# Interface mutations in a minibinder against a leucine-rich repeat protein

The starting design is an 83-residue helical minibinder that rests its first two helices on the loops of a leucine-rich repeat domain-containing protein from Bacillota.

Target: MYEHGGLTELIIPANITAIGEKAFVDQHITNVTLPETLTTLGTYIFMGCPYLSRARVECATVPGFCFVSTPLRSLTLSHNVTKVCAHMINYTPIQEITYEGTLAEWAAVTKESNWDGNSSTAPGNMHKVICLDGYMQYDTETHEWTEVRE

Starting design: MRDVVDMIREVLENMRDLELSKKMIKLILNHFIPFLRRKGYYDMAEILEKFLKRLEKIKEKEELKKFIKELIEVIEKFVEENE

The two are predicted to dock like this:
Amino acid sequence: MYEHGGLTELIIPANITAIGEKAFVDQHITNVTLPETLTTLGTYIFMGCPYLSRARVECATVPGFCFVSTPLRSLTLSHNVTKVCAHMINYTPIQEITYEGTLAEWAAVTKESNWDGNSSTAPGNMHKVICLDGYMQYDTETHEWTEVRE
Amino acid sequence: MRDVVDMIREVLENMRDLELSKKMIKLILNHFIPFLRRKGYYDMAEILEKFLKRLEKIKEKEELKKFIKELIEVIEKFVEENE
Repeated sequence: MYEHGGLTELIIPANITAIGEKAFVDQHITNVTLPETLTTLGTYIFMGCPYLSRARVECATVPGFCFVSTPLRSLTLSHNVTKVCAHMINYTPIQEITYEGTLAEWAAVTKESNWDGNSSTAPGNMHKVICLDGYMQYDTETHEWTEVRE
Repeated sequence: MRDVVDMIREVLENMRDLELSKKMIKLILNHFIPFLRRKGYYDMAEILEKFLKRLEKIKEKEELKKFIKELIEVIEKFVEENE
């Protein structure tokens, strides 16, 4: 863990394949990358990290409750991501997710209940998934995601 | 409001760690109670504040499971009556 001008990046070594439940709960990190070598992930990994504003996921799955109650504003999902799990970003201020694949590839990503963190009781700000060939846009009135090709 | 019930149920279904599960329930209620007050549901907000006080005293996983089941029943009934 290194501090760089007020930033504390969590560096996960490339030889690590597993991160347990609650491994970094409430930690004072500002950004993290989940490397593609991770195959076993617990839930709640970064729950409540009070300064975690930026995350990149290169492994196949974003686990459930992963970023709950963090100030997450930037989430980038590599092309390797095939599943986004339940409640992964609830109680965050995030407005957009960047997916490094096409809209067709995003459509194939498995999405569990409330993956997008939007709820009627704690409305999130998440309204866009940016893809290589357009974006998905969320309609708060209909609760539907629609495709916009660019 | 069903998303709150669903989230609490998910904590129950995946419970392995007592303190982590308690922390998550506390977090959910701390977001839901202000929502209830903003919407004028003061009686339910007060009921849930009492649940928060009870939660702090729970020391065993099985006791927490029973508590969460009771909490789900209370909130689910409220949601059904107000949606």

At the center, binder M7, E10, M24 and L27 cover a largely hydrophobic surface including target Y44, M47, F65, H87 and Y91. At one end, binder M1, D3, V4, F32 and F35 gather around target S119–T121. At the other, binder D17 and K23 form salt bridges with target K22 and D26. All structures and binding effects are computed estimates that only experiments could confirm.

## 1. R16K+L48I

With R16K+L48I, binding is likely to be comparable to the starting design's. Both mutations are conservative and peripheral: loop position 16 only grazes target E21 with either side chain, and position 48 in helix 3 has no persistent target contact. Neither is kept.

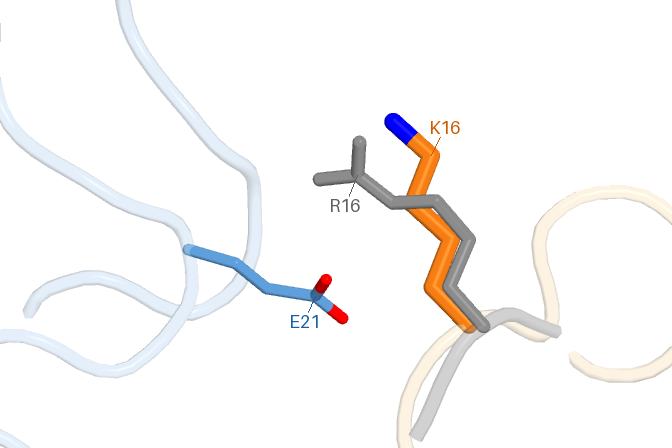
R16K beside target E21, with the old side chain gray, the new one orange and target residues blue. Each close-up shows one of several predicted models, with close polar atoms joined by dashes; a bond that most other predictions lack is treated as absent in the text.

## 2. L27N+F35I

Against the running best, L27N+F35I loses heavily on predicted affinity. In helix 2, L27 lies against target S69 and Y91, and F35 against T121. The mutant cannot be placed reliably, so its contacts are unknown, but a polar amide at 27 plausibly suits the aromatic surface less than leucine does.

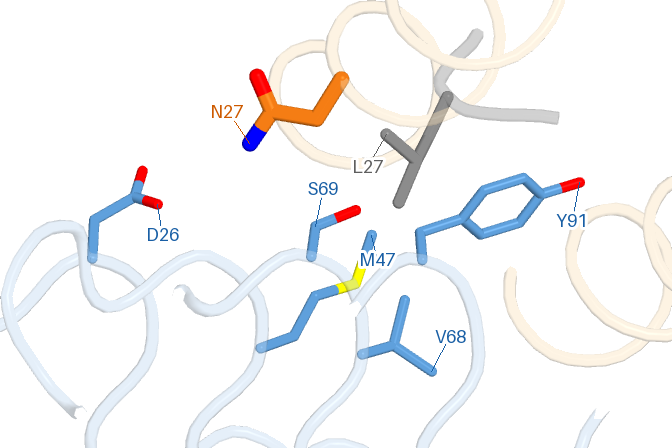
L27N with target D26, M47, V68, S69 and Y91.

## 3. V11T+R38F

For V11T+R38F, the computed verdict is an impaired binder. The pose shifts: position 11 in helix 1 brushes target K22 instead of Y44, and position 38 in helix 2 loses its faint contact with T121. Such marginal contacts do not explain the decline.

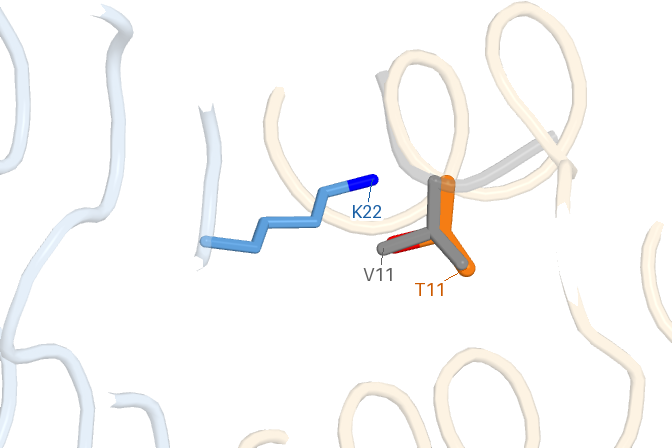
V11T near target K22, with the old binder laid onto the new pose.

## 4. E10Y+R16G

Comparing E10Y+R16G with the running best, the predicted binding advantage goes to the mutant. In helix 1, E10 contacts target F65 and H87, while Y10 also reaches G64 and A86. A ring probably covers this patch better than a carboxylate. G16 still only skims target E21, though its flexibility may help neighboring D17 gain a backbone hydrogen bond to that residue. Both mutations carry forward.

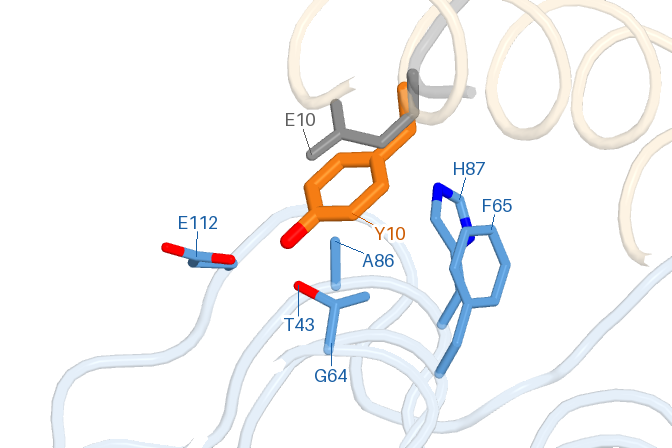
E10Y with target T43, G64, F65, A86, H87 and E112.

## 5. D3Q+M24D

If D3Q+M24D is introduced, binding is likely to be far poorer, and no dependable pose emerges. In the running best, D3 in helix 1 hydrogen-bonds to target S119 and T121, and M24 in helix 2 nestles among Y44, M47, F65 and V68. Burying a charge there should be costly, although losing D3 may also contribute.

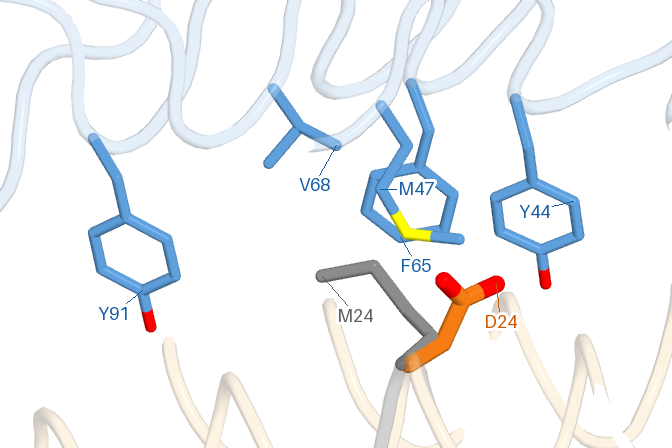
M24D with target Y44, M47, F65, V68 and Y91, the mutant laid onto the earlier design's pose.

## 6. M7L+M24F

M7L+M24F falls far behind the running best on predicted affinity. In helix 1, L7 retains target F65 and H87 but loses the methionine's reach to N90 and Y91. F24 keeps the partners of M24, yet binder D17, L20 and K23 lose contacts with target E21 and V25. The bulky ring may prop that end away.

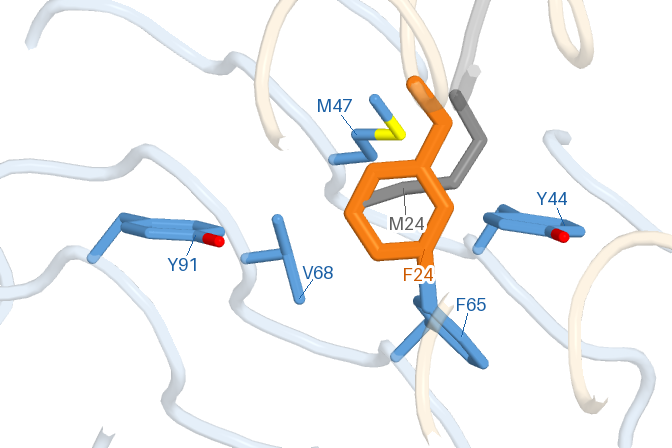
M24F with target Y44, M47, F65, V68 and Y91.

## 7. M1H+L20H

M1H+L20H is modelled as a severely impaired binder. The N-terminal histidine still touches target T121, but the backbone hydrogen bond to S120 disappears. In helix 2, L20 spans target E21, K22, V25 and Y44, whereas H20 meets only K22. Both ends of the interface thus appear to loosen.

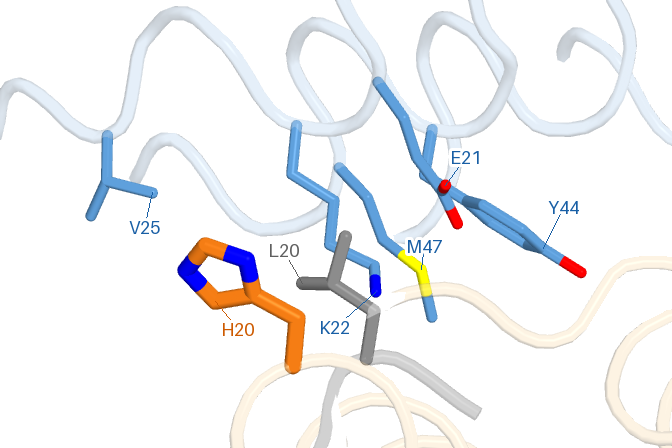
L20H with target E21, K22, V25, Y44 and M47.

## 8. M1R+D3N

Between M1R+D3N and the running best, predicted binding strongly favors the running best. The mutant has no trustworthy pose. Both replaced residues grip the target's S119–T121 loop, and neutral asparagine may accept its hydroxyl hydrogen bonds less well than aspartate, though the effect of R1 cannot be separated.

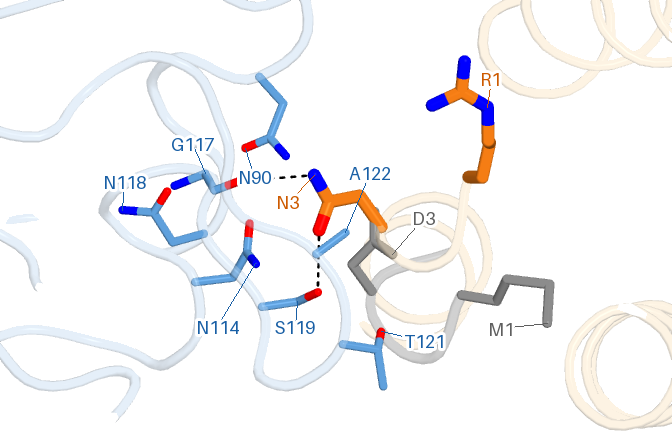
D3N and M1R with target N90, N114, G117, N118, S119, T121 and A122.

## 9. L20V+R38L

With L20V+R38L, binding is expected to be poorer. The shorter V20 keeps target E21, K22 and Y44 but no longer reaches V25, and L38 gives up the arginine's glancing contact with T121. These small changes do not reveal which mutation is responsible.

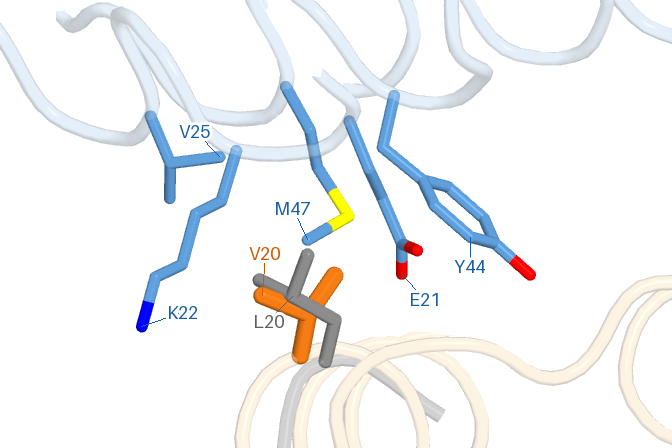
L20V with target E21, K22, V25, Y44 and M47.

## 10. D6E+Y10E

Against the running best, D6E+Y10E loses substantially on computed affinity. Position 6 in helix 1 merely trades a faint contact with target H87 for one with S113. Glutamate at 10 retains only F65, giving up G64, A86 and H87, and binder V11 also leaves F65. This supports a role for the ring at 10.

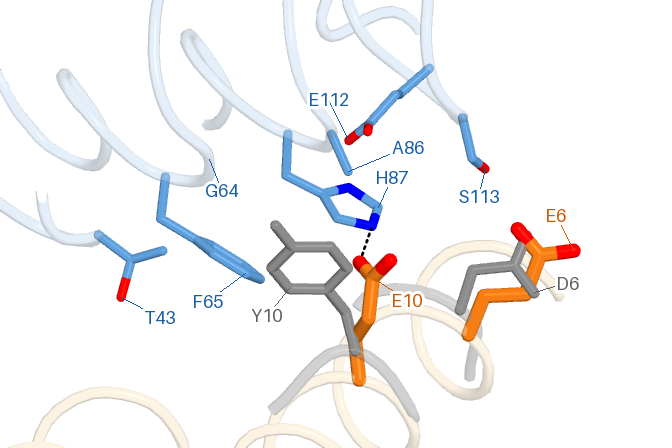
Y10E and D6E with target T43, G64, F65, A86, H87, E112 and S113.

## 11. V4E+F35N

The predicted verdict on V4E+F35N is a greatly impaired binder. V4 in helix 1 and F35 both press on target T121, whereas E4 only brushes Y91 and N35 makes no lasting contact. Binder M1 also releases S120 and T121, suggesting that the pair disrupts a nonpolar cradle for this target loop.

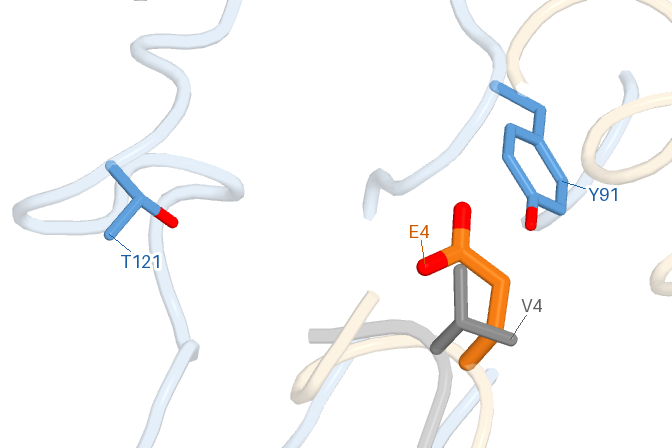
V4E with target Y91 and T121.

## 12. Y10D+F32M

For Y10D+F32M, the predicted binding advantage stays with the running best. D10 hydrogen-bonds to target H87 but abandons G64, F65 and A86, while binder M7 loses F65 and N90. In helix 2, M32 scarcely reaches target T121, which F32 contacts. The new hydrogen bond apparently cannot repay the lost packing.

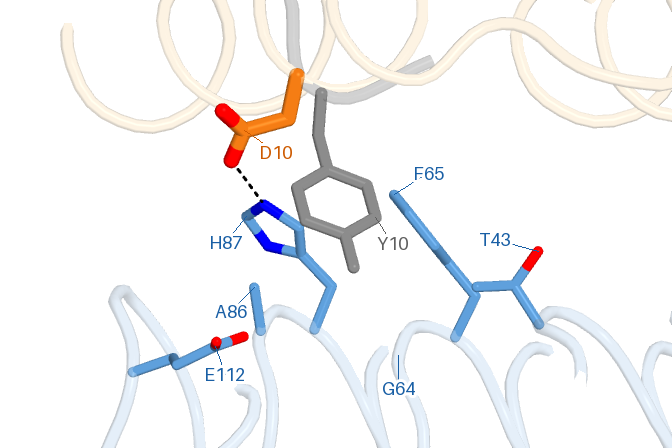
Y10D with target T43, G64, F65, A86, H87 and E112.

## 13. D6E+F35M

If D6E+F35M is made, binding is likely to weaken. E6 stays at the margin near target H87 and S113, M35 preserves the contact with T121, and binder D3 gains a hydrogen bond to S120. The contacts offer no clear explanation.

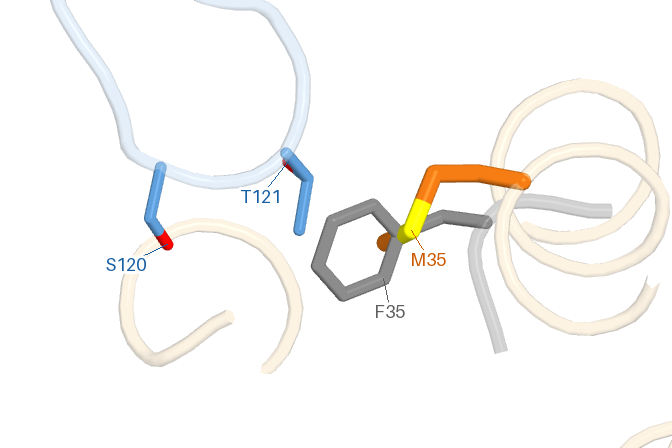
F35M with target S120 and T121.

## 14. D3N+L20F

D3N+L20F trails the running best widely in predicted affinity. N3 leaves target S119 and T121 for hydrogen bonds to N114 and the N118 backbone. F20 exchanges target E21 for M47, while binder V4 loses T121 and Y10 loses A86. Every mutant replacing D3 fares badly, although each carries a second mutation.

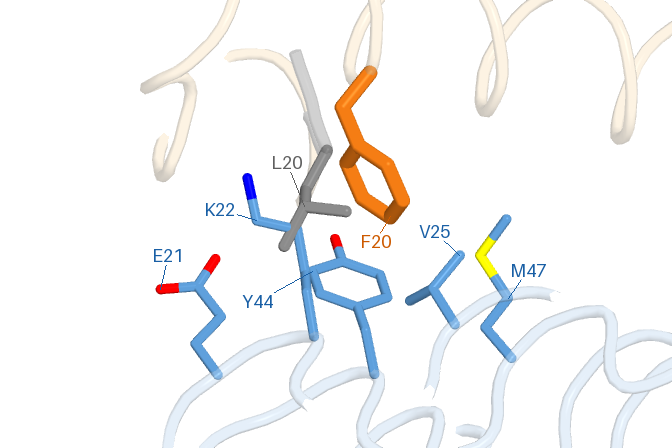
L20F with target E21, K22, V25, Y44 and M47.

## 15. N14H+M24A

N14H+M24A is predicted to be an improved binder. Loop position 14, previously without a stable contact, forms a backbone hydrogen bond to target Y44. A24 keeps M47 and F65 but drops Y44 and V68, while binder I28 gains F65 and K23 hydrogen-bonds to the M47 backbone. Alanine may let helix 2 settle closer without burying a charge, though neither mutation is tested alone. Both carry forward.

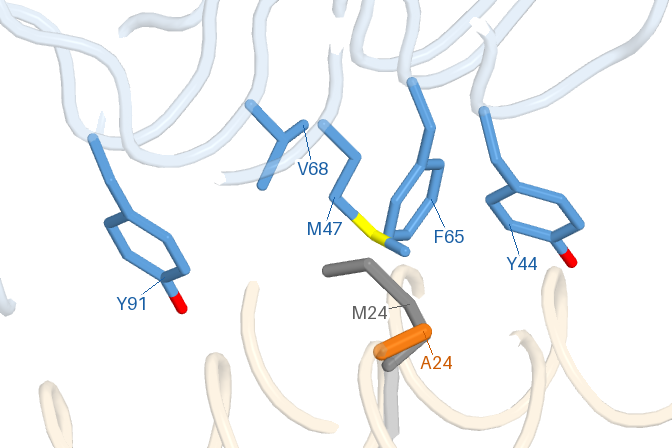
M24A with target Y44, M47, F65, V68 and Y91.

## 16. K23I+F35Q

K23I+F35Q versus the running best is roughly a tie in predicted binding. In helix 2, I23 still lies against target M47 but cannot hydrogen-bond to its backbone. Q35 leaves T121, and binder M1 detaches from S120 and T121. Why these losses cost so little is unclear, and neither mutation is kept.

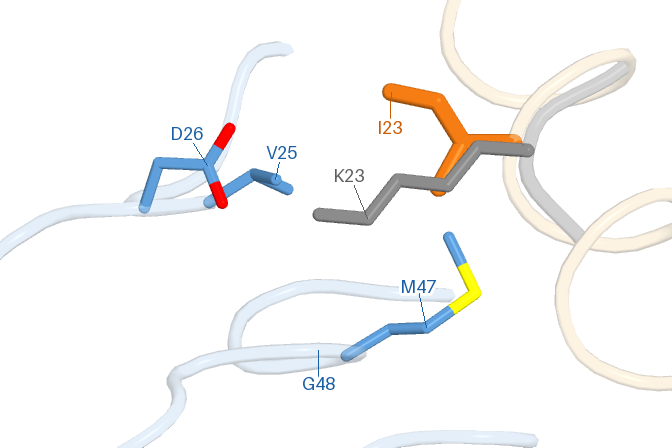
K23I with target V25, D26, M47 and G48.

## 17. L20N+K23R

With L20N+K23R, binding is expected to be comparable. N20 replaces packing against target E21 and K22 with a hydrogen bond to the E21 backbone, and R23 preserves the lysine's contacts with M47. Binder D17 loses its salt bridge to K22 and approaches the like-charged E21. Gains and losses may cancel, and the running best stands.

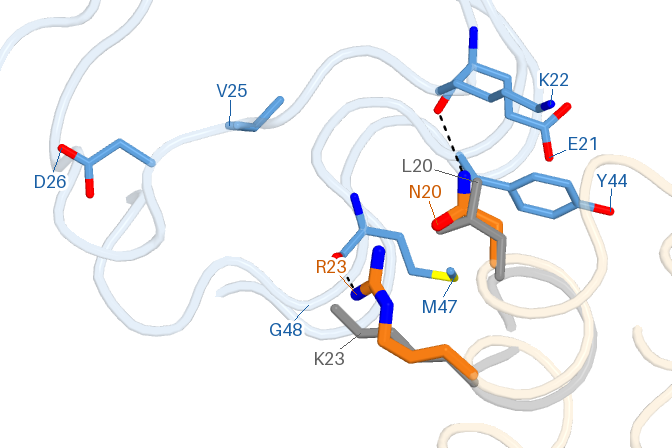
K23R and L20N with target E21, K22, V25, D26, Y44, M47 and G48.

## 18. Y10F+L20V

Against the running best, Y10F+L20V wins on predicted affinity. F10 retains the tyrosine's partners and adds target T43 and Y44, perhaps fitting more snugly without the hydroxyl. V20 keeps target K22 and swaps E21 for Y44. Because L20V also appears in the weaker mutant 9, its effect may depend on the accompanying residues. Both mutations carry forward.

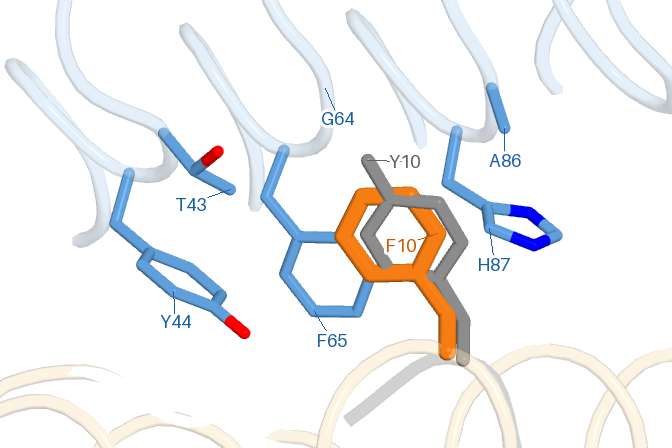
Y10F with target T43, Y44, G64, F65, A86 and H87.

## Final design and target preferences

The best design is mutant 18, carrying E10F+N14H+R16G+L20V+M24A relative to the start. It has a confidently modelled interface and is predicted to bind far better than the starting design.

Final design: MRDVVDMIRFVLEHMGDLEVSKKAIKLILNHFIPFLRRKGYYDMAEILEKFLKRLEKIKEKEELKKFIKELIEVIEKFVEENE

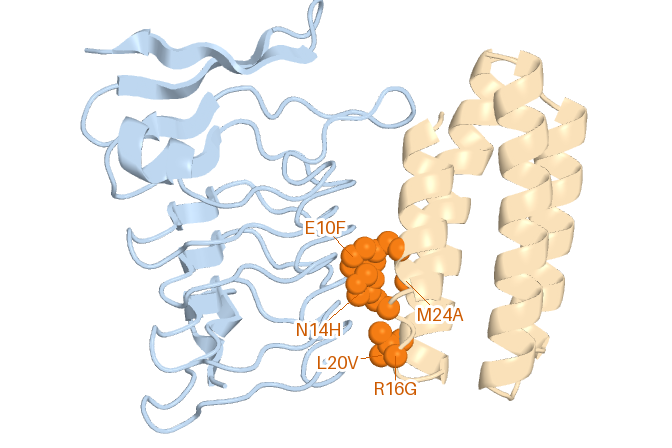
The final complex, with the target pale blue, the binder pale orange and side chains that differ from the start as orange spheres.

The predictions favor nonpolar coverage of the surface around target F65, with the caveat that all mutations are tested in pairs. Binder position 10 is best served by an aromatic ring, and position 24 by a small, uncharged side chain. M7 and L27 are worth preserving for their reach toward target Y91 and S69. Acidic residues at 10 or 24, and added bulk at 24, accompany predicted losses.

At the target's S119–T121 loop, the predictions favor aspartate at binder position 3, with M1, V4, F32 and F35 packed around T121, although one mutant tolerates losing F35. Near target E21, K22 and Y44, the favored arrangement has backbone hydrogen bonds from binder H14 and D17, the D17 salt bridge to K22, and a compact residue at 20. Rings at 20 appear only in much poorer mutants, while position 23 accepts lysine, arginine or isoleucine against target M47.